Student: Which surface of the target, the BAH domain of the yeast E3 ubiquitin-protein ligase SNT2, does this 88-residue minibinder cover?

Target: VLLSANDTIYMISEPAGEPYYVGRVVNFVSKPEFSNTIHEAIKTTSVFPAKFFQVRMNWFYRPRDIQEHVNTFNPRLVYASLHQDICPISSYRGKCSIFHKDEVFDVLPNEKECIIRPNIFYFDELFDRYTLKYYKVY

Starting binder: SLRERRRRALVKRLERFFLDLLGDEEEARAYVRLVLSLVRRGGLSKEELYRRIYDRIKRDGHEEAAVEFEVNFEFFYRRLMREFRRAR

This is the structural model for those sequences.
């Protein structure tokens, strides 16, 4: 599969049976064990196989990821974050779409259509895991 | 024209953003002018654009807005550059 920076994608979650993690590709990072090899290959202007790289992800949280008791069912609502991880490319599980709430109705006629359509998510808040605060995203 | 409509829409969105951030129309317009001048000039990296706007917010004494701007910047930048390119 072909991934690019800014793609919004699913990643396998732990434990098995949980909804996939949802995030945006930030960039690609060389694996530590191949850093010297890649450095030498850059000097020769070589093309690098994907097996030498990992993906840096910026996560969007599902309500269940950050709230102990979720009283409102909404499978398409997510929260932006500043949370990043470096993940193996093999964790990739498919592409999705993530829109700001103000923009989601540019692509869907109404909110009910968002709930019906798979693989579309929306947000208007960011959750910061260190401060435990929600920030409005404009 | 289509170009003019897109330019007006960009300005309106930027005004909305800074009004939400700062709560004052006059100040919001000043930040819109700053952002547009920086983007029209060209040649600025994403980080350089962030730093100039952030530093201006801090210099103007808007501490809470500076935090909100930092949190929003990625989404602000993506929307800005998309709309600016469409308005050229």
């Amino acid at each position: 599969v072909l991934l690019s920076a800014n793609d919004t994608i699913y990643m396998i979650s732990e434990p098995a049976g949980e909804p996939y993690y949802v995030g945006r590709v930030v960039n690609f990072v060389s694996k530590p064990e191949f850093s010297n090899t890649i450095h030498e290959a850059i000097k020769t202007t070589s093309v690098f196989p994907a097996k030498f790289f990992q993906v840096r992800m910026n996560w969007f949280y599902r309500p269940r990821d950050i709230q102990e008791h979720v009283n409102t069912f909404n499978p398409r609502l997510v929260y932006a974050s500043l949370h990043q991880d470096i993940c193996p490319i093999s964790s990739y599980r498919g592409k999705c779409s993530i829109f700001h709430k103000d923009e989601v109705f540019d692509v869907l006629p109404n909110e009910k259509e968002c709930i019906i359509r798979p693989n579309i998510f929306y947000f208007d808040e960011l959750f910061d895991r260190y401060t435990l605060k929600y920030y409005k995203v404009y | 024209s289509l170009r003019e409509r897109r330019r007006r829409a960009l300005v309106k969105r930027l005004e909305r953003f800074f009004l939400d951030l700062l709560g004052d129309e006059e100040e919001a317009r000043a930040y819109v002018r700053l952002v547009l001048s920086l983007v029209r000039r060209g040649g600025l990296s994403k980080e350089e654009l962030y730093r100039r706007i952030y530093d201006r917010i801090k210099r103007d004494g808007h501490e809470e807005a500076a935090v909100e701007f930092e949190v929003n910047f990625e989404f602000f930048y993506r929307r800005l550059m998309r709309e600016f390119r469409r308005a050229r």

Tutor: It covers the target's terminal stretch, Tyr135 to Tyr138, and the nearby hydrophobic Ala80, Phe123 and Leu126, with Arg24 and Glu103 supplying charge. The binder's fourth helix makes most contacts, while its first helix reaches target Tyr138. All structures and binding effects here are a model's plausible guesses, not measurements. Each variant is made from, and compared with, the best design so far, the template.

Student: True or false: D20I, V71W and R82Y together change binding very little.

Tutor: False; predicted binding deteriorates sharply. In the template, binder Asp20 rests against target Tyr138, Val71 against target Leu126 and Tyr135, and Arg82 forms a salt bridge with target Glu103. The variant has no reliable placement, so its contacts cannot identify a culprit.

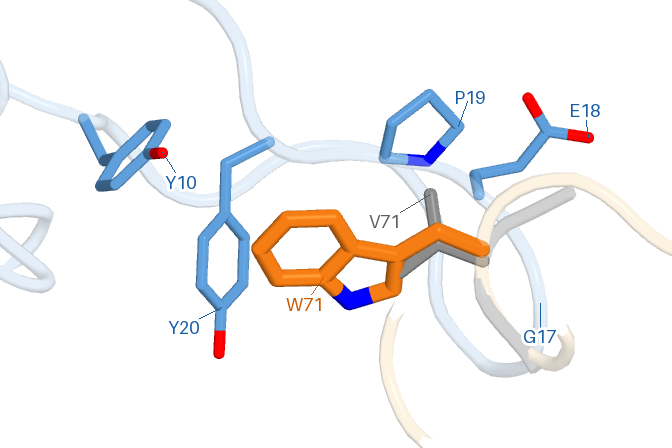
V71W near target Tyr10, Glu18 and Tyr20, with the binders superimposed, the old side chain gray, the new one orange and target residues blue. Throughout, dashed lines are the polar contacts of just the one model drawn; the text counts only contacts that most of the models share.

Student: Do E68S, V71M and F75W strengthen binding?

Tutor: No, modelled binding gets much weaker, and the docking is uncertain. Binder Glu68 normally hydrogen-bonds to target Tyr138, while binder Phe75 nestles among target Ala80, Phe123 and Val137. Tryptophan may be too large there, but its effect is not isolated.

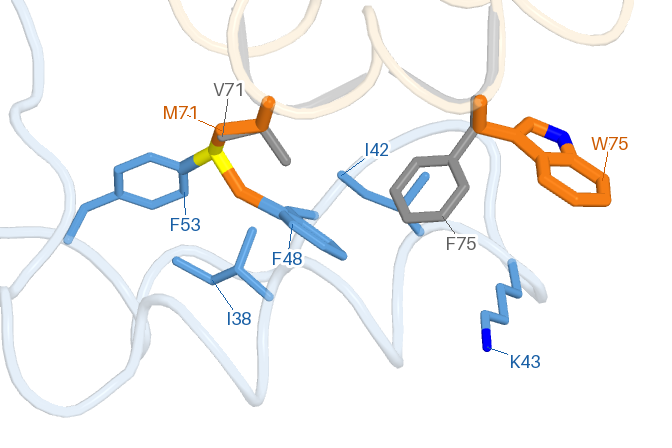
F75W and V71M on superimposed binders, with target Ile38, Ile42, Phe48 and Phe53.

Student: Would the binder bind better or worse after V67Y, F75I and R78Q?

Tutor: Much worse, the prediction suggests, with no clear binding position. These fourth-helix mutations replace Phe75, the valine touching target Tyr135 and the arginine hydrogen-bonded to target Asn6. Branched isoleucine may substitute poorly for a flat ring.

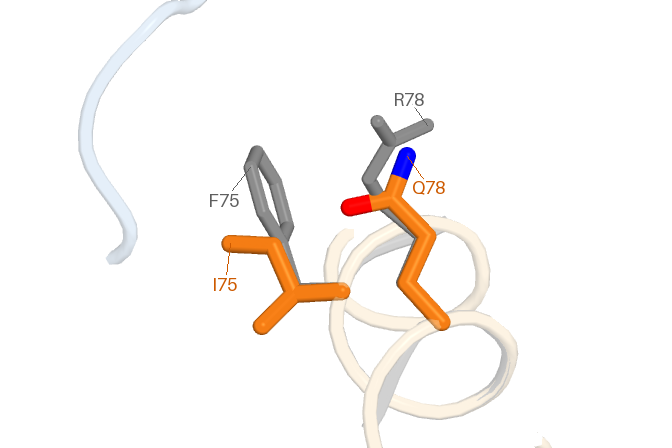
F75I and R78Q on superimposed binders.

Student: Evaluate R7L, V67P and V71F: better binder, worse binder, or equivalent?

Tutor: A worse binder, as modelled. Binder position 7 makes no lasting contact either way. Phe71 keeps target Tyr135 and trades Leu126 for Leu82, while Pro67 loses Tyr135 and may distort its own helix. Binder Arg13 gains target His100 and Asp102, but the hydrogen bonds from binder Glu68 and Arg78 disappear.

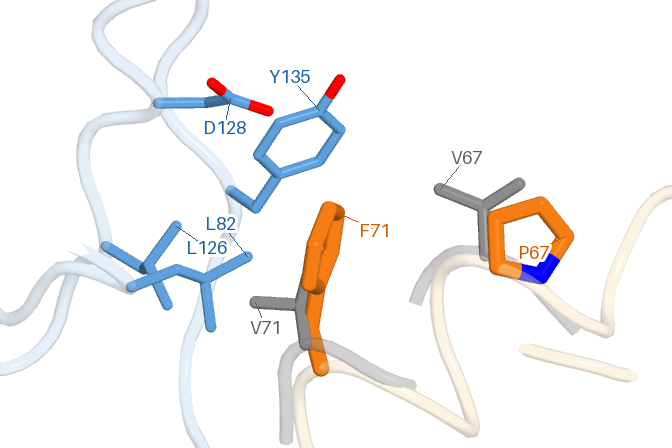
V71F and V67P with target Leu82, Leu126, Asp128 and Tyr135.

Student: How is the thermodynamic favourability of binding affected by D20F, F75L and R79N?

Tutor: It is predicted to fall steeply, leaving no dependable complex. Besides changing the partners of target Tyr138 and Phe123, this removes binder Arg79, which pairs with target Glu103 and hydrogen-bonds to the Tyr138 backbone. Short, neutral asparagine is unlikely to do both jobs.

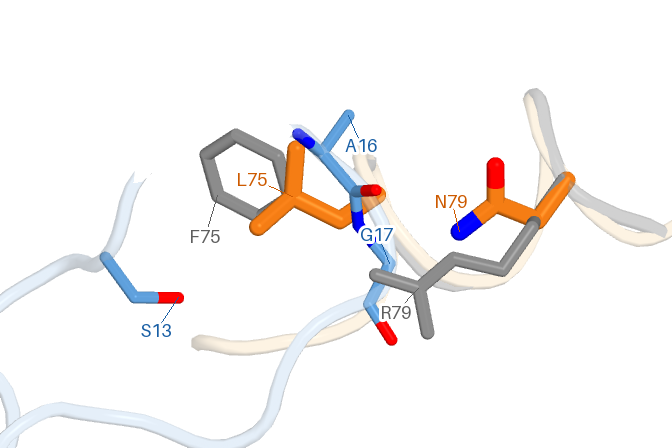
F75L and R79N on superimposed binders, with target Ser13, Ala16 and Gly17.

Student: True or false: E68M, V71M and R78T change binding very little.

Tutor: False; predicted binding improves, and this becomes the template. Binder Met68 replaces a hydrogen bond with packing along target Tyr135, Lys136 and Tyr138, and Met71 stays against Tyr135. Thr78 gives up target Asn6 but removes a positive charge beside target Arg24, which now forms a salt bridge with binder Glu74. Broader packing and relieved repulsion could both contribute.

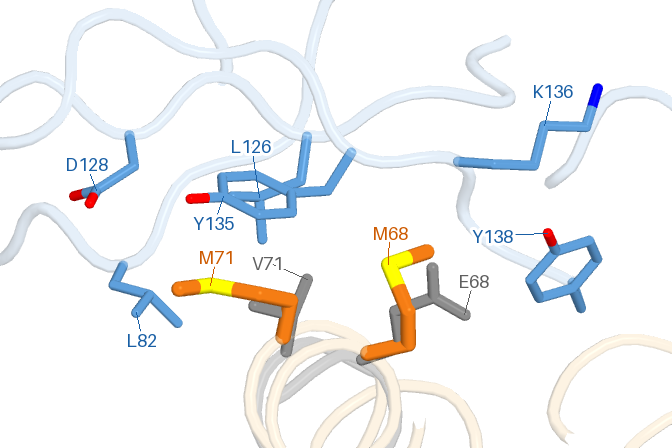
V71M and E68M with target Leu82, Tyr135, Lys136 and Tyr138.

Student: Do D20K, V67I and M71V strengthen binding?

Tutor: No, computed binding gets weaker. Binder Lys20 keeps target Tyr138 and Val71 regains target Leu126, but Ile67 only grazes target Tyr135. Binder Phe17 also loses its packing against Tyr138, so the helices may sit less snugly.

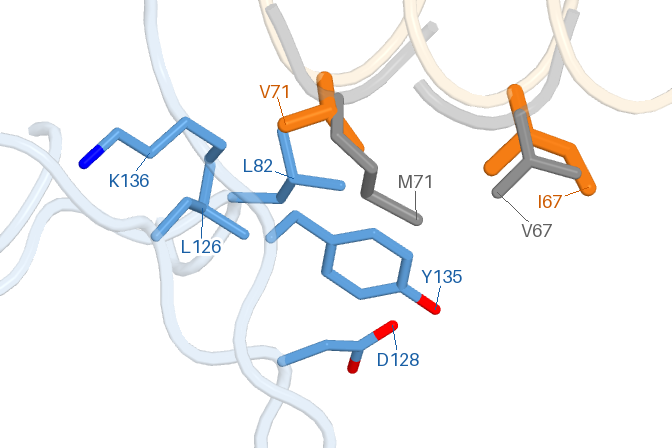
M71V and V67I with target Leu82, Leu126 and Tyr135.

Student: Would the binder bind better or worse after D20W alone?

Tutor: Far worse, by prediction. The aspartate lies against target Tyr138, whereas the tryptophan variant cannot be placed with confidence. I infer that this first-helix site tolerates a bulky ring poorly, despite its aromatic neighbour.

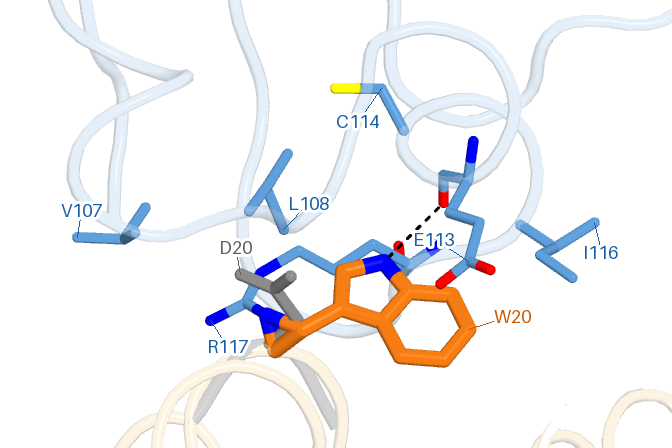
D20W on superimposed binders, with target Val107, Leu108, Ile116 and Arg117.

Student: Evaluate F17L, N72Y and F75V: better, worse, or equivalent?

Tutor: A much worse binder in the model, with no settled position. Binder Asn72 normally hydrogen-bonds to the backbone of target Lys136 and Tyr138, an arrangement tyrosine is unlikely to copy. The other mutations strip rings from beside target Tyr138 and Phe123, so any of them could matter.

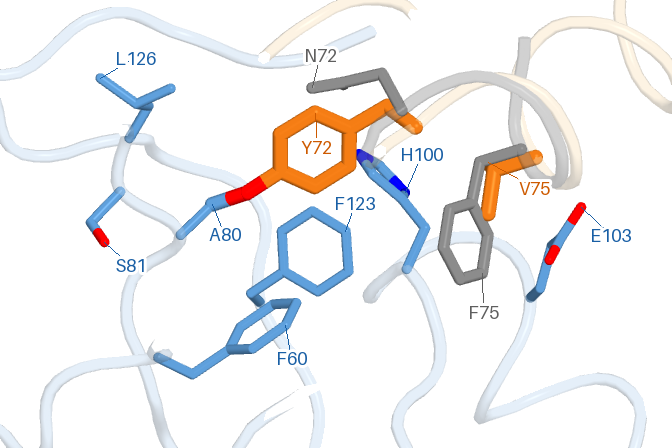
N72Y and F75V on superimposed binders, with target Phe60, Ala80, His100 and Phe123.

Student: How does D20K alone affect the favourability of binding?

Tutor: It is predicted to go up, and Lys20 joins the template. Like aspartate, it touches target Tyr138, and its longer chain may lie better along the ring. Binder Arg79 exchanges packing against target Glu103 for a hydrogen bond to the Tyr138 backbone. The earlier setback with D20K therefore points to V67I, M71V or both.

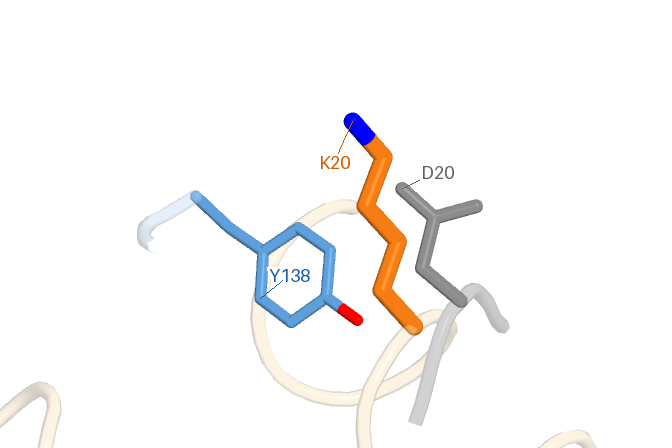
D20K with target Tyr138.

Student: True or false: R41E changes binding very little.

Tutor: True, as computed, so the template stays. Neither side chain at this second-helix position holds on to the target. Binder Arg79 loses its hydrogen bond to target Tyr138, suggesting that this bond is not decisive.

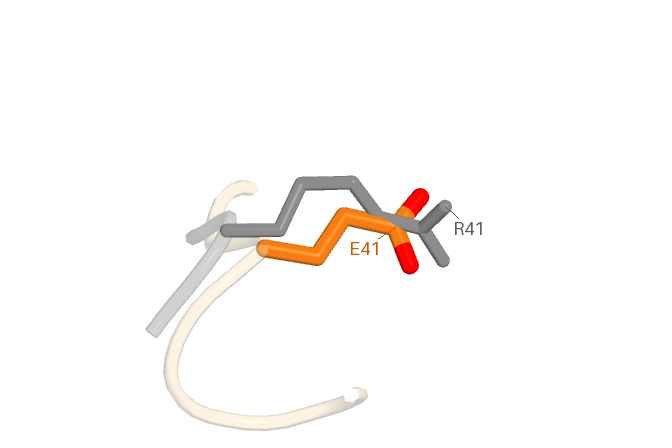
R41E on the binder.

Student: Do E64K, M71V and F75S strengthen binding?

Tutor: No, it is expected to weaken greatly. Binder position 64 stays out of contact, and Val71 trades target Leu82 for Leu126. Ser75 hydrogen-bonds to the backbone of target Tyr138 but abandons Phe60, Ala80, Phe123 and Val137. A polar bond probably cannot repay that much hydrophobic packing.

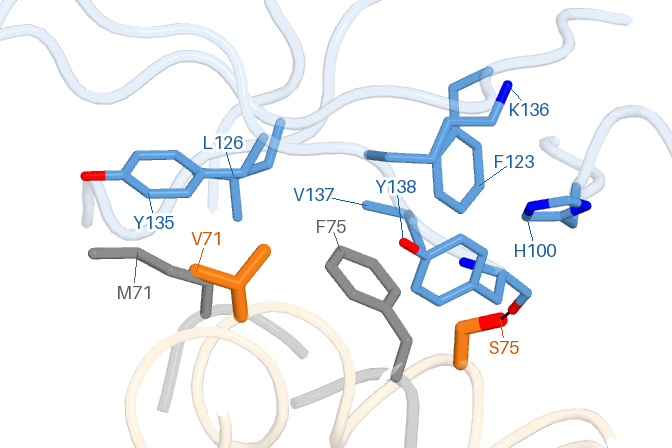
F75S and M71V with target Phe123, Leu126, Val137 and Tyr138.

Student: Would binding be better or worse after R13H, K20Y and F75L?

Tutor: Much worse, apparently, and the model finds no convincing arrangement. Binder Arg13 only brushes target Glu103 in the template. Likelier causes are the new ring beside target Tyr138 and the missing ring against target Phe123.

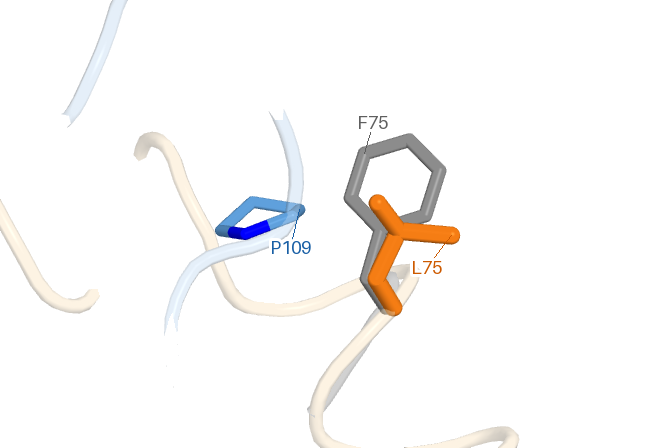
F75L on superimposed binders, with target Pro109.

Student: Evaluate K20E: better, worse, or equivalent?

Tutor: Equivalent in the prediction, so Lys20 stays. Glutamate still lies against target Tyr138, although binder Met71 loses target Leu82 and binder Arg79 its backbone hydrogen bond. Since reversing the charge matters little, a long, flexible chain with a polar tip may be what suits this site.

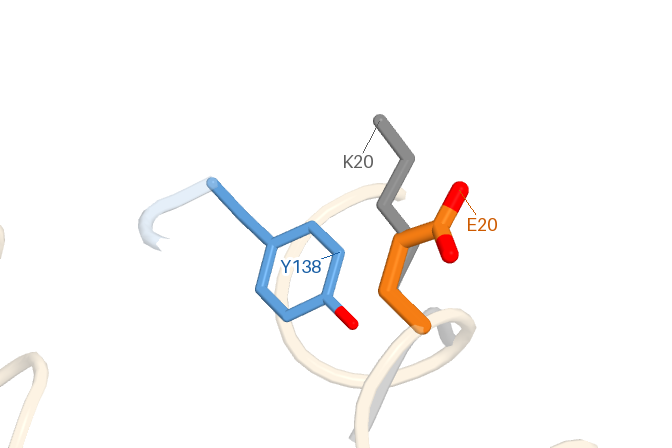
K20E with target Tyr138.

Student: How is the favourability of binding affected by K20L, M68K and M71F?

Tutor: It drops a long way in the model, and the docking becomes unreliable. Binder Met68 normally leans on target Lys136, which a lysine might repel. Position 20 also loses its polar tip, and a rigid ring replaces the methionine against target Leu82 and Tyr135. These effects cannot be separated.

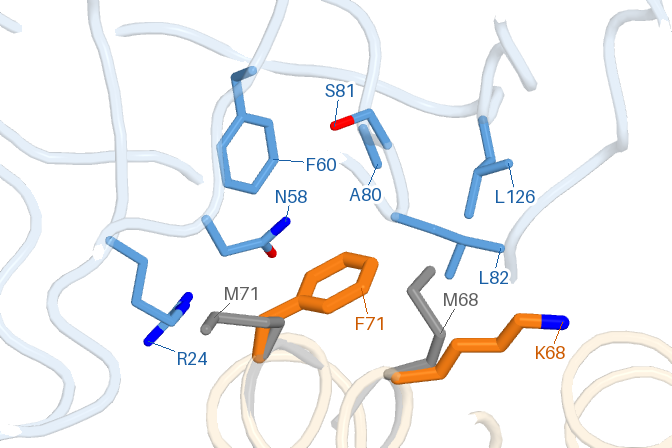
M71F and M68K on superimposed binders, with target Arg24, Phe60, Leu82 and Leu126.

Student: True or false: L19R, L21I and E70R change binding very little.

Tutor: False; predicted binding improves, and all three enter the template. As before, binder position 19 has no stable contact, 21 touches target Tyr138 and 70 skims target Leu82. Binder Met68 even loses Tyr138, so the contacts do not explain the gain.

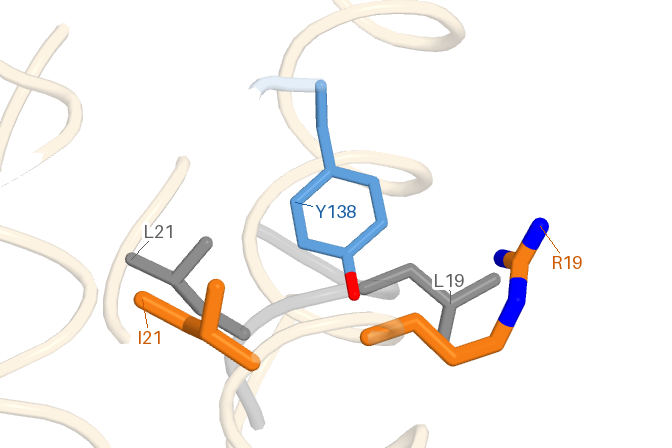
L21I and L19R with target Tyr138.

Student: Do K12R, M71V and N72Q strengthen binding?

Tutor: No, modelled binding gets far weaker, without a trustworthy placement. Binder Lys12 has no lasting contact to lose, but Met71 spans target Leu82, Asp128 and Tyr135, a long reach for valine. Glutamine keeps the amide of binder Asn72, yet its extra carbon may misalign it with the target backbone.

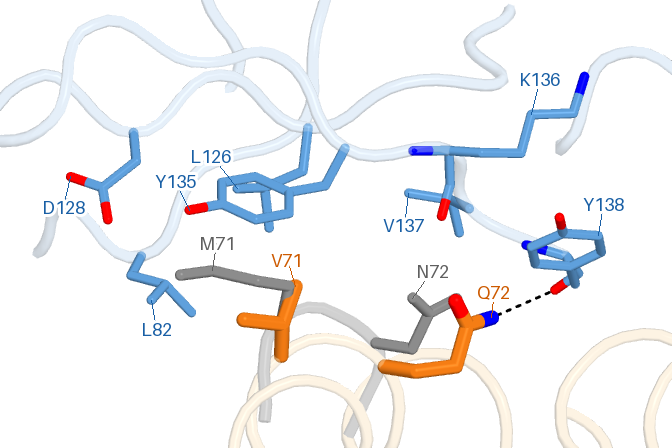
N72Q and M71V with target Leu82, Tyr135, Lys136 and Tyr138.

Student: Would the binder bind better or worse after M71Y?

Tutor: Neither, it is predicted to be similar, and Met71 stays. Tyrosine keeps methionine's partners, adds target Leu126 and hydrogen-bonds to target Asp128, while binder Val67 loses target Tyr135. A ring can apparently fit here, but extra contacts need not bring a gain.

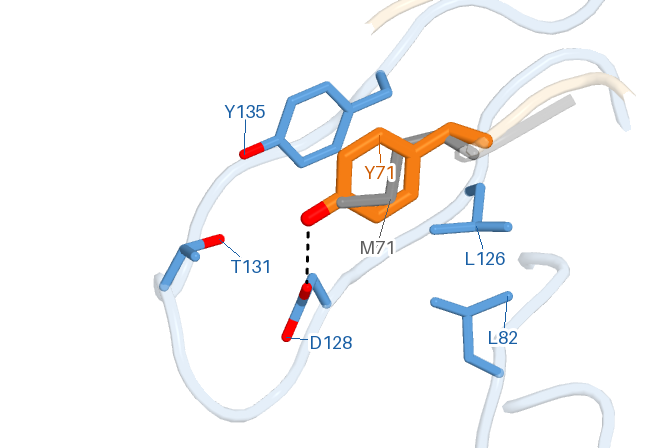
M71Y with target Leu82, Leu126, Asp128 and Tyr135.

Student: Evaluate F17R, H62A and V67I: better, worse, or equivalent?

Tutor: A worse binder, by prediction. Binder loop position 62 stays out of contact, but Arg17 scarcely reaches target Tyr138 and Ile67 scarcely reaches Tyr135. Binder Asn72 also loses target Val137. Looser packing along this terminal stretch is a plausible cause.

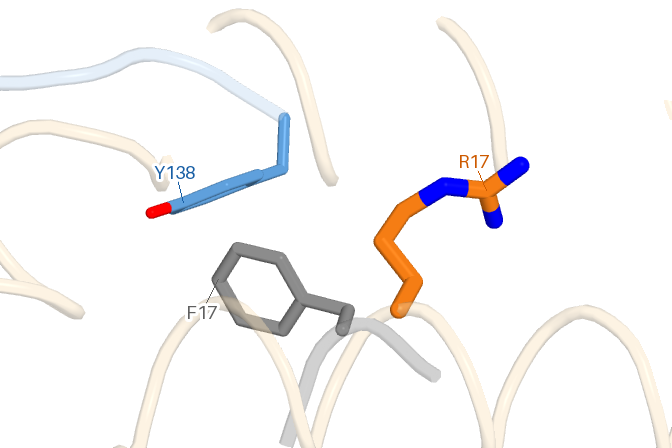
F17R with target Tyr138.

Student: Which design is best overall?

Tutor: The template carrying L19R, D20K, L21I, E68M, E70R, V71M and R78T. It is predicted to bind far better than the start, with moderate confidence in its interface.

Final binder: SLRERRRRALVKRLERFFRKILGDEEEARAYVRLVLSLVRRGGLSKEELYRRIYDRIKRDGHEEAAVMFRMNFEFFYTRLMREFRRAR

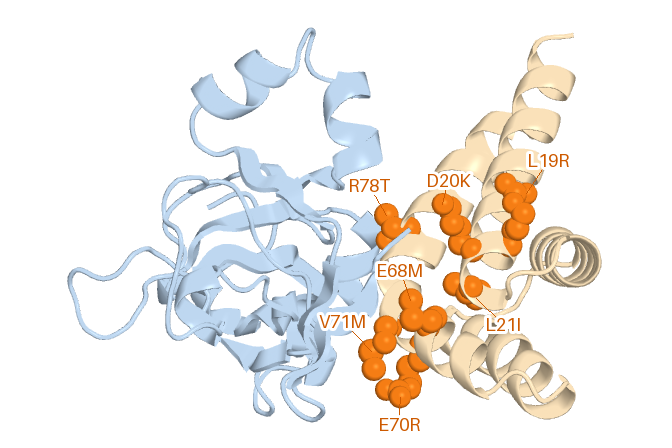
The final complex, with the target pale blue, the binder pale orange and mutated side chains as orange spheres.

Student: What does this target want from a binder?

Tutor: The predictions favor binder Phe75 against target Phe60, Ala80, Phe123 and Val137, and binder Asn72 bonded to the backbone of target Lys136 and Tyr138. Every variant replacing either fares far worse, though always alongside other mutations. Around target Tyr135, they favor binder Val67, Met68 and methionine or tyrosine at 71. Around target Tyr138, they favor binder Phe17, Ile21 and a long polar chain, lysine or glutamate, at 20. Binder Glu74 complements target Arg24, while binder Arg79 and Arg82 complement target Glu103.

They argue most directly against tryptophan at binder position 20. More tentatively, they discourage other hydrophobic residues there, proline or isoleucine at 67, and positive charge at 17, 68 or 78.